A tyrosine on a glutamate-rich helix is the most distinctive residue of this site on TsaE, a tRNA threonylcarbamoyladenosine biosynthesis protein from Gammaproteobacteria. The design facing it was a 63-residue minibinder with three helices. All structures and outcomes here came from a prediction model rather than measurement, and real binding may differ.

Target sequence: MPRPAISSRRSRASGACWPRTLRAVCPRCSTVTPPAPDPAWQLAVPDESAVARLAAAFAAELRPPMVVYLVGDLGAGKTTFARAYVHALGFEGYVKSPSYGLLETYETGGQCVLHLDLYRIEDPEELEYLAIRDLYRGNSVLLVEWPDRGANYLPIPDLVLEFSETNESRFIRCTAHSEAGRGLAKAVSDAG

Starting design: PPLSPEDIARIERVANRLLDGYAEDPERAREFARQSAARLRRRDPEKADEFEAMFERLYRARQ

In silico complex, binder last:
Amino acid sequence: MPRPAISSRRSRASGACWPRTLRAVCPRCSTVTPPAPDPAWQLAVPDESAVARLAAAFAAELRPPMVVYLVGDLGAGKTTFARAYVHALGFEGYVKSPSYGLLETYETGGQCVLHLDLYRIEDPEELEYLAIRDLYRGNSVLLVEWPDRGANYLPIPDLVLEFSETNESRFIRCTAHSEAGRGLAKAVSDAG
Amino acid sequence: PPLSPEDIARIERVANRLLDGYAEDPERAREFARQSAARLRRRDPEKADEFEAMFERLYRARQ
């Protein structure tokens, strides 16, 4: 969900990063928005090469399952990150944003990468027909572009990467939303 | 209860998105749609049946 509409009072301490059902994470089940996530770090990314290096660091450190939201304007580097992540896992084919079909999947590097792009979605209920929660498994990594357009039909993220530009400088801000997300964010930061 | 016109329109949009997204490999879209319908059928068989039927109709229309 967009952070405004989430989390069951459901206990999350026992490791429920993916809601037990997409319905269970509706705003009612999580009647209150959880506390604001803690910023983990921010990194300057002056060009696509810097974005790709960060994606490779994520690929090296990430342990599935993991839900990652990619937030930012068109052209901000979200698809560059997703492409570089999939390539760093050993995929050698062409990777493009699945903006028309909403979802692309890649079986590579021992992971099932689910790349979701909601730029063109008109109605978040369309997500029900992709059956994402049934595709999402213990080896899955879900990368979501334009997650705000998915409303209550997306899982709660473990980690959010915000791609932004301020004073002509480009940045990626990482915020963690779960224990798994905090672990990944720290591991990536430590690796450099 | 019967699917609403809004449900039907949504189903049609998703089917067209899959066909558009896999335009160079429509058989992949067809397999994805079948798998998605099978998964959805566990929770909503009426929507799954309509989705699969709609997808097949649109698939054939593009051949």
């Amino acid at each position: 969900m967009p952070r405004p509409a989430i989390s069951s009072r459901r206990s999350r301490a026992s490791g429920a990063c993916w809601p037990r059902t997409l319905r269970a994470v509706c705003p009612r089940c999580s009647t209150v928005t959880p506390p604001a996530p803690d910023p983990a770090w921010q990194l300057a990314v002056p060009d696509e090469s810097a974005v790709a290096r960060l994606a490779a660091a994520f690929a090296a450190e990430l342990r599935p399952p993991m839900v990652v939201y990619l937030v930012g304007d068109l052209g901000a580097g979200k698809t560059t990150f997703a492409r570089a992540y999939v390539h760093a896992l050993g995929f050698e084919g062409y990777v493009k944003s699945p903006s028309y079909g909403l979802l692309e999947t890649y079986e590579t590097g021992g992971q099932c990468v689910l790349h979701l792009d909601l730029y063109r979605i008109e109605d978040p209920e369309e997500l029900e027909y992709l059956a994402i929660r049934d595709l999402y498994r213990g080896n899955s990594v879900l990368l979501v572009e334009w997650p705000d357009r998915g409303a209550n039909y997306l899982p709660i993220p473990d980690l959010v990467l915000e791609f932004s530009e301020t004073n002509e400088s480009r940045f990626i801000r990482c915020t963690a939303h779960s224990e798994a997300g905090r672990g990944l964010a720290k591991a990536v930061s430590d690796a450099g | 209860p019967p699917l609403s016109p809004e449900d039907i329109a949504r189903i049609e949009r998703v089917a067209n998105r899959l066909l558009d997204g896999y335009a160079e490999d429509p058989e992949r879209a067809r397999e994805f749609a079948r798998q998605s319908a099978a998964r959805l059928r566990r929770r909503d068989p009426e929507k799954a049946d309509e989705f699969e039927a709609m997808f097949e109709r649109l698939y054939r229309a593009r051949q």

At the start, that tyrosine, Y129, lay among binder residues R10, I11, V14, L40, K47 and F51. Arginines on the binder's first helix paired with target E122, D123, E125 and E126, while its second helix reached across L103, E104, L130, A131 and D134.

## Step 1: positions 10 and 13

The opening mutations were R to E at position 10 and R to F at position 13, both on the first helix. Binder R10 had formed salt bridges with target D123 and E125, and R13 with E122, D123 and E126.

The pair was expected to hurt badly and was dropped. The model could not place this variant reliably, so there were no new contacts to read. Removing positive charges and adding a negative one opposite an acidic patch probably caused repulsion, though neither mutation was tested alone.

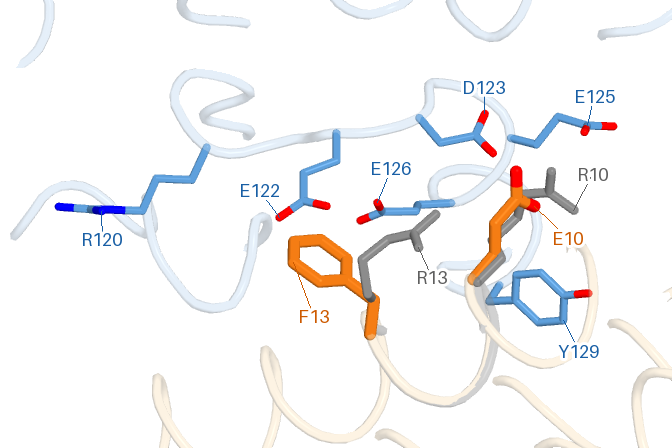
R to E at position 10 and R to F at position 13 are overlaid on the earlier pose near target E122, D123, E125 and E126, with old side chains gray, new ones orange and target residues blue. In every panel, a dashed line is a polar contact in that particular model; the description keeps to bonds found in a majority of the models.

## Step 2: positions 17 and 39

Next came R to L at position 17 and R to K at position 39. On the first helix, R17 had touched target L102, hydrogen-bonded to the R120 backbone and paired with E122 and E126. On the second, R39 had rested against target A131, D134 and L135.

Together these were expected to help, and the variant became the best design so far. L17 lay against target L102 and R120, while K39 kept A131 and D134. Elsewhere, binder S36 gained a hydrogen bond to the target's Y129 backbone, and R13 lost its salt bridge with D123. Leucine plausibly suited the nonpolar surface of L102 and the stem of R120, but this step alone could not divide the credit.

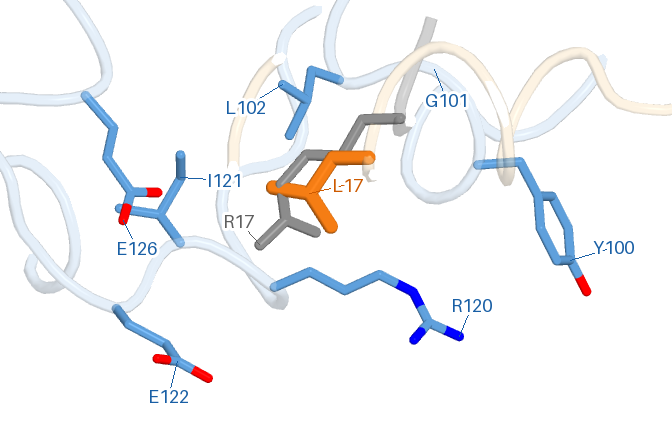
R to L at position 17 is shown with target L102, R120, E122 and E126.

## Step 3: positions 28 and 43

The second helix received R to N at position 28 and R to P at position 43. R28 had made a salt bridge with target E104 and R43 with D134, although each also sat near positive target residues.

This combination was expected to hurt and was set aside. The binder shifted its pose, with N28 only grazing target P4 and A5 and P43 finding no stable partner. Lost salt bridges could explain this, as could proline's tendency to break helices.

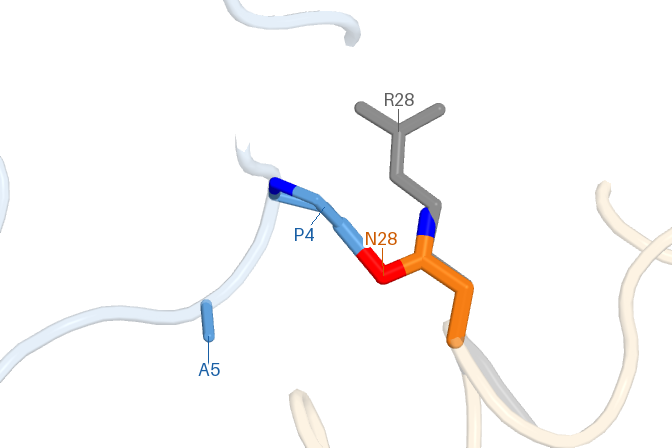
R to N at position 28 appears beside target P4 and A5, with the old binder overlaid on the new pose.

## Step 4: position 11

The mutation was I to L at position 11, where the first-helix isoleucine had pressed against target Y129.

Conservative as it looked, it was expected to hurt a great deal, so isoleucine stayed. Leucine still touched Y129. Binder K47 lost a salt bridge with target E128, the hydrogen bond from S36 moved to the L130 backbone, and V14 picked up L130. Moving the side chain's branch point may have disturbed the fit around the tyrosine, but these shifts hardly explain so large a penalty.

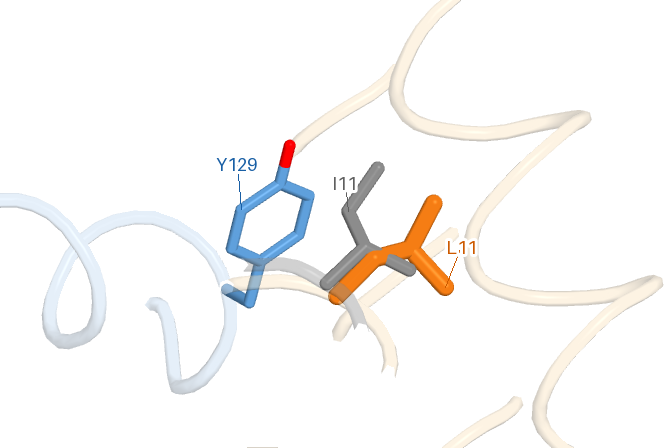
I to L at position 11 is drawn against target Y129.

## Step 5: positions 17 and 43

This step combined L to F at position 17 with R to I at position 43. The leucine had contacted target L102 and R120, and the arginine had paired with D134.

The prediction was that these would hurt severely, and neither was kept. F17 met the same residues as leucine had, while I43 touched target A16 in place of D134. The ring may have been too bulky, or the salt bridge may have been missed.

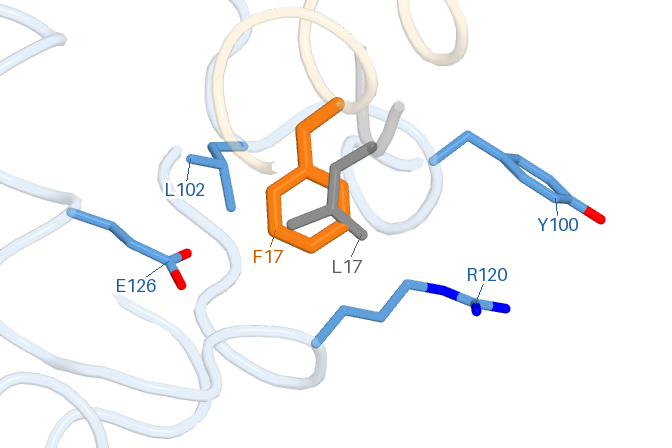
L to F at position 17 is shown among target Y100, L102, R120 and E126.

## Step 6: positions 11 and 43

Here I to S at position 11 accompanied R to M at position 43, replacing side chains that had engaged target Y129 and D134, respectively.

Because the two were expected to hurt, the best design so far stood. In an altered pose, S11 still reached Y129 and M43 lay against target G15. Serine offers an aromatic ring little nonpolar surface and methionine cannot form a salt bridge, so either could have contributed.

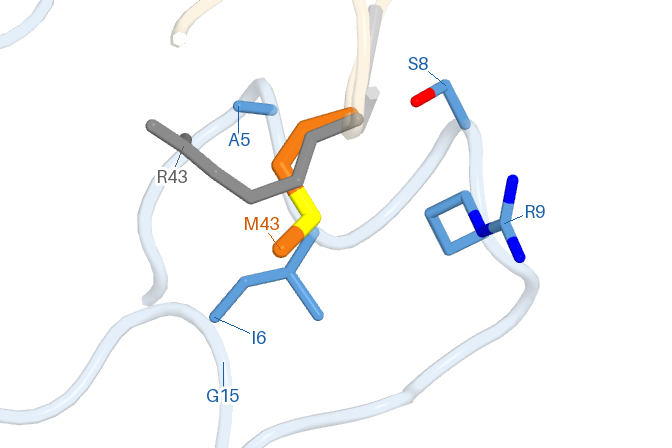
R to M at position 43 appears near target A5, I6, S8, R9 and G15, with the old binder superimposed on the new pose.

## Step 7: position 7

Early in the first helix, D to E at position 7 lengthened a side chain that had only brushed target Y129.

The change was expected to help and was carried forward. E7 hydrogen-bonded to Y129, and binder R10 regained a contact with that ring that it had lost in step 2. The extra methylene probably brought the carboxylate within reach, outweighing its closeness to the negative E125 and E128 of the target.

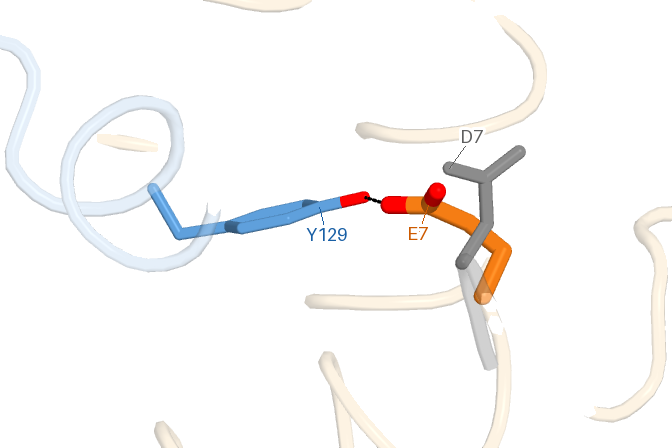
D to E at position 7 is pictured with target Y129.

## Step 8: position 24

E to D at position 24 shortened a loop residue that had made no lasting contact with the target.

No real difference was expected, and glutamate remained. D24 did form a salt bridge with target K96, but such a pair on a loop may gain little over contact with water.

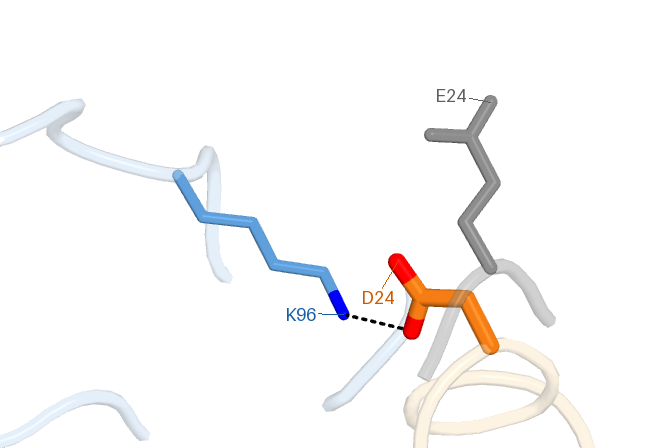
E to D at position 24 is shown beside target K96.

## Step 9: position 4

Another loop mutation, S to P at position 4, replaced a serine with no consistent target partner.

It came out neutral in the prediction and was not retained. Proline found no partner either, which probably explains the result, although binder R13 gained a contact with target E126 and Y22 lost one with G101.

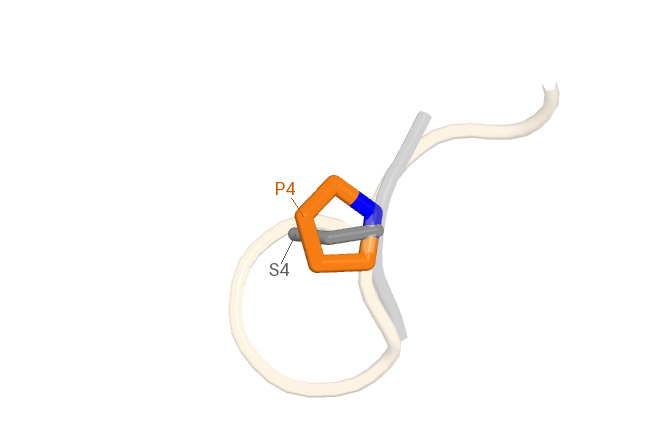
S to P at position 4 has no target residue close enough to draw.

## Step 10: position 36

On the second helix, S to T at position 36 added a methyl group where serine had lightly touched target Y129, L130 and A131.

That addition was expected to hurt, and serine was kept. Threonine made fuller contact with Y129 and L130, so more contact did not mean a better design. Its branched side chain may have crowded a close approach between the proteins.

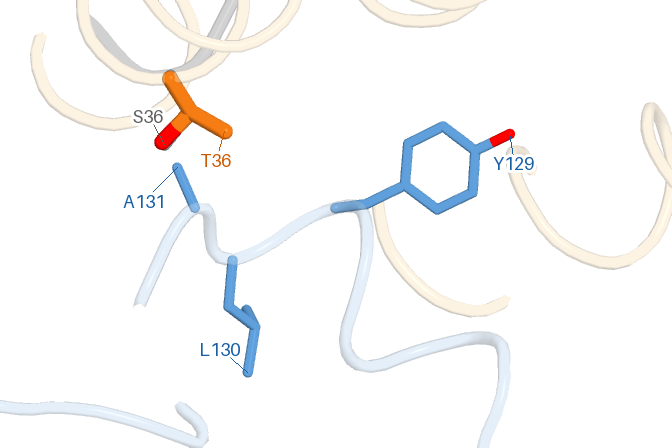
S to T at position 36 is drawn with target Y129, L130 and A131.

## Step 11: positions 40 and 55

L to I at position 40 was paired with F to M at position 55. L40, on the second helix, had leaned on target Y129, while F55, on the third, had no persistent target contact.

These were expected neither to help nor to hurt, and were left out. I40 still met Y129, M55 stayed off the interface, and binder D20 gained a salt bridge with target R120. Position 40 seemed more tolerant of shape than position 11.

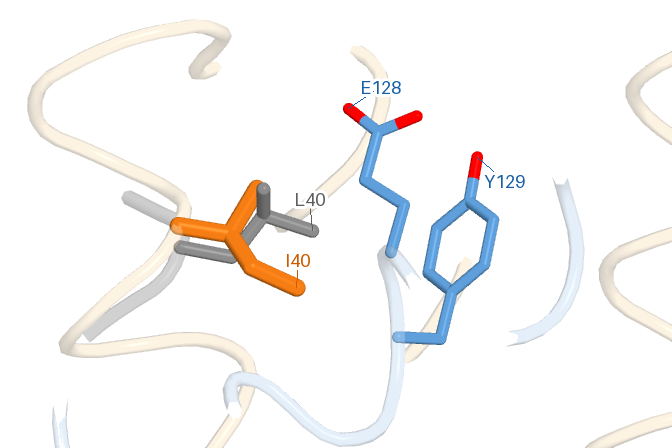
L to I at position 40 appears next to target E128 and Y129.

## Step 12: positions 7 and 10

The mutations were E to S at position 7 and R to T at position 10. E7 had hydrogen-bonded to target Y129, and R10 had paired with D123 and E125 while lying along E126 and Y129.

They were expected to hurt heavily and were discarded. S7 lost touch with the target, and T10 contacted E125 and E126 without salt bridges. The shorter side chains probably gave up too much around the tyrosine and the acids, despite a new salt bridge from binder K47 to target E125.

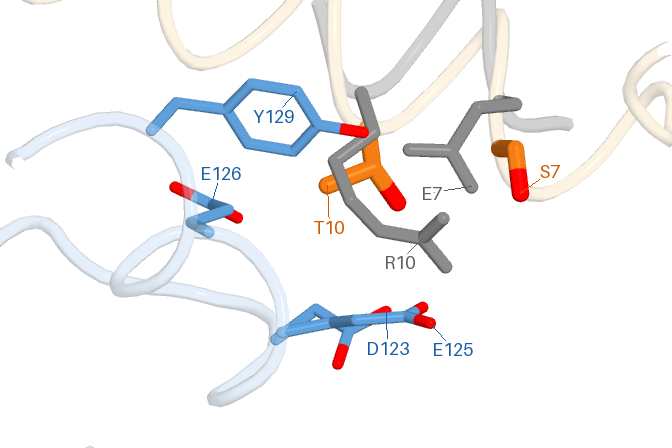
R to T at position 10 and E to S at position 7 are shown with target D123, E125, E126 and Y129.

## Step 13: position 6

E to A at position 6 removed a first-helix charge that had not reliably engaged the target.

Predicted binding was essentially unchanged, so E6 stayed. Alanine also made no stable contact, suggesting that this position contributed little to the interface.

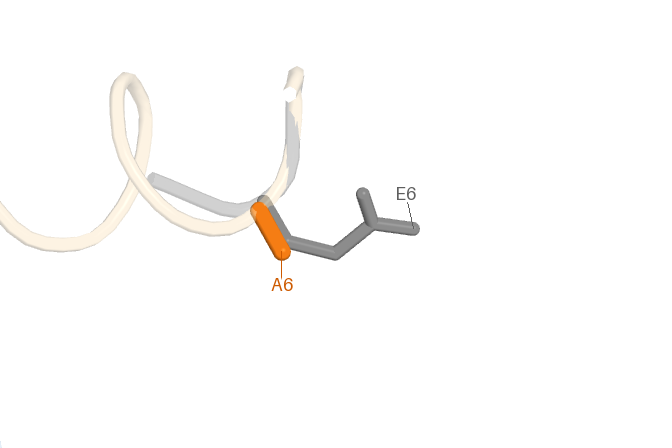
E to A at position 6 is shown with no target residue in drawing range.

## Step 14: position 61

Near the end of the third helix, A to E at position 61 replaced an alanine with no regular target contact.

Little effect was expected, and the mutation was not adopted. The glutamate likewise had no partner on the target, presumably leaving its charge to the solvent.

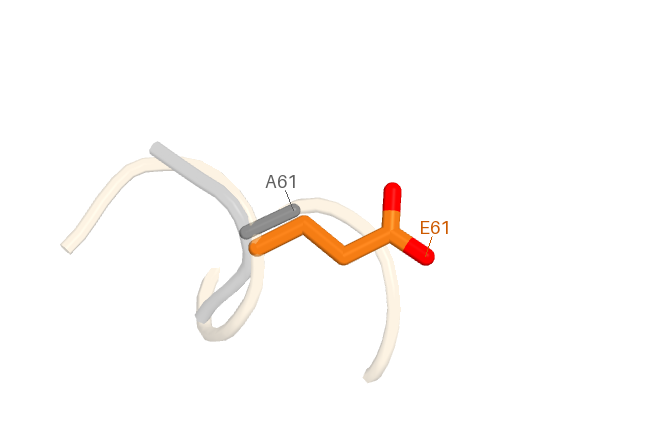
A to E at position 61 appears without any target residue near enough to include.

## Step 15: position 17

L to R at position 17 restored the starting residue where leucine had rested on target L102 and R120.

Going back was expected to hurt, so leucine was retained. Arginine touched target Y100, G101 and L102, hydrogen-bonded to the R120 backbone and paired with E126. However, binder G21 and Y22 lost their hydrogen bonds to the backbones of target Y100 and L103, perhaps because the longer side chain displaced that end of the helix. With K39 unchanged, this step showed that leucine was favored in its own right.

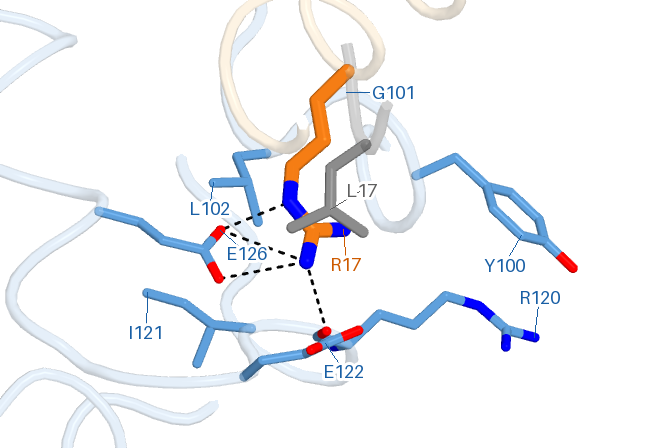
L to R at position 17 is drawn among target Y100, G101, L102, R120 and E126.

## The final design and what the predictions favor

The best design overall came from step 7. It carried D to E at position 7, R to L at position 17 and R to K at position 39, and was predicted to bind better than the start, with a confidently modelled interface.

Final sequence: PPLSPEEIARIERVANLLLDGYAEDPERAREFARQSAAKLRRRDPEKADEFEAMFERLYRARQ

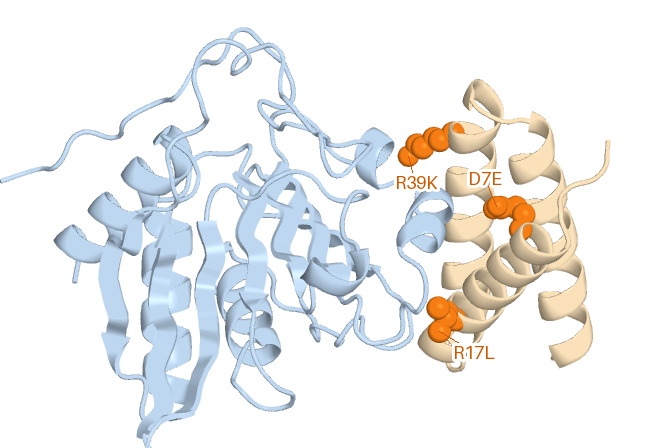
The whole final complex shows the target in pale blue and the binder in pale orange, with side chains that differ from the start as orange spheres.

The predictions favor a close fit around target Y129: isoleucine at binder position 11, a glutamate long enough to hydrogen-bond at 7, a small serine at 36, and leucine or isoleucine at 40. Binder V14 and F51 also lined the ring but were never varied. Opposite target L102 and R120, the preference is for leucine at 17, with the neighboring hydrogen bonds to the target backbone intact.

Around this core, the predictions favor arginines at 10 and 13 facing the acidic stretch from E122 to E126, at 28 facing E104, and at 43 facing D134, although that evidence came only from paired mutations. They argue against stripping those charges, reshaping position 11, or enlarging 17 or 36, and they showed no gain from the mutations tried away from the interface.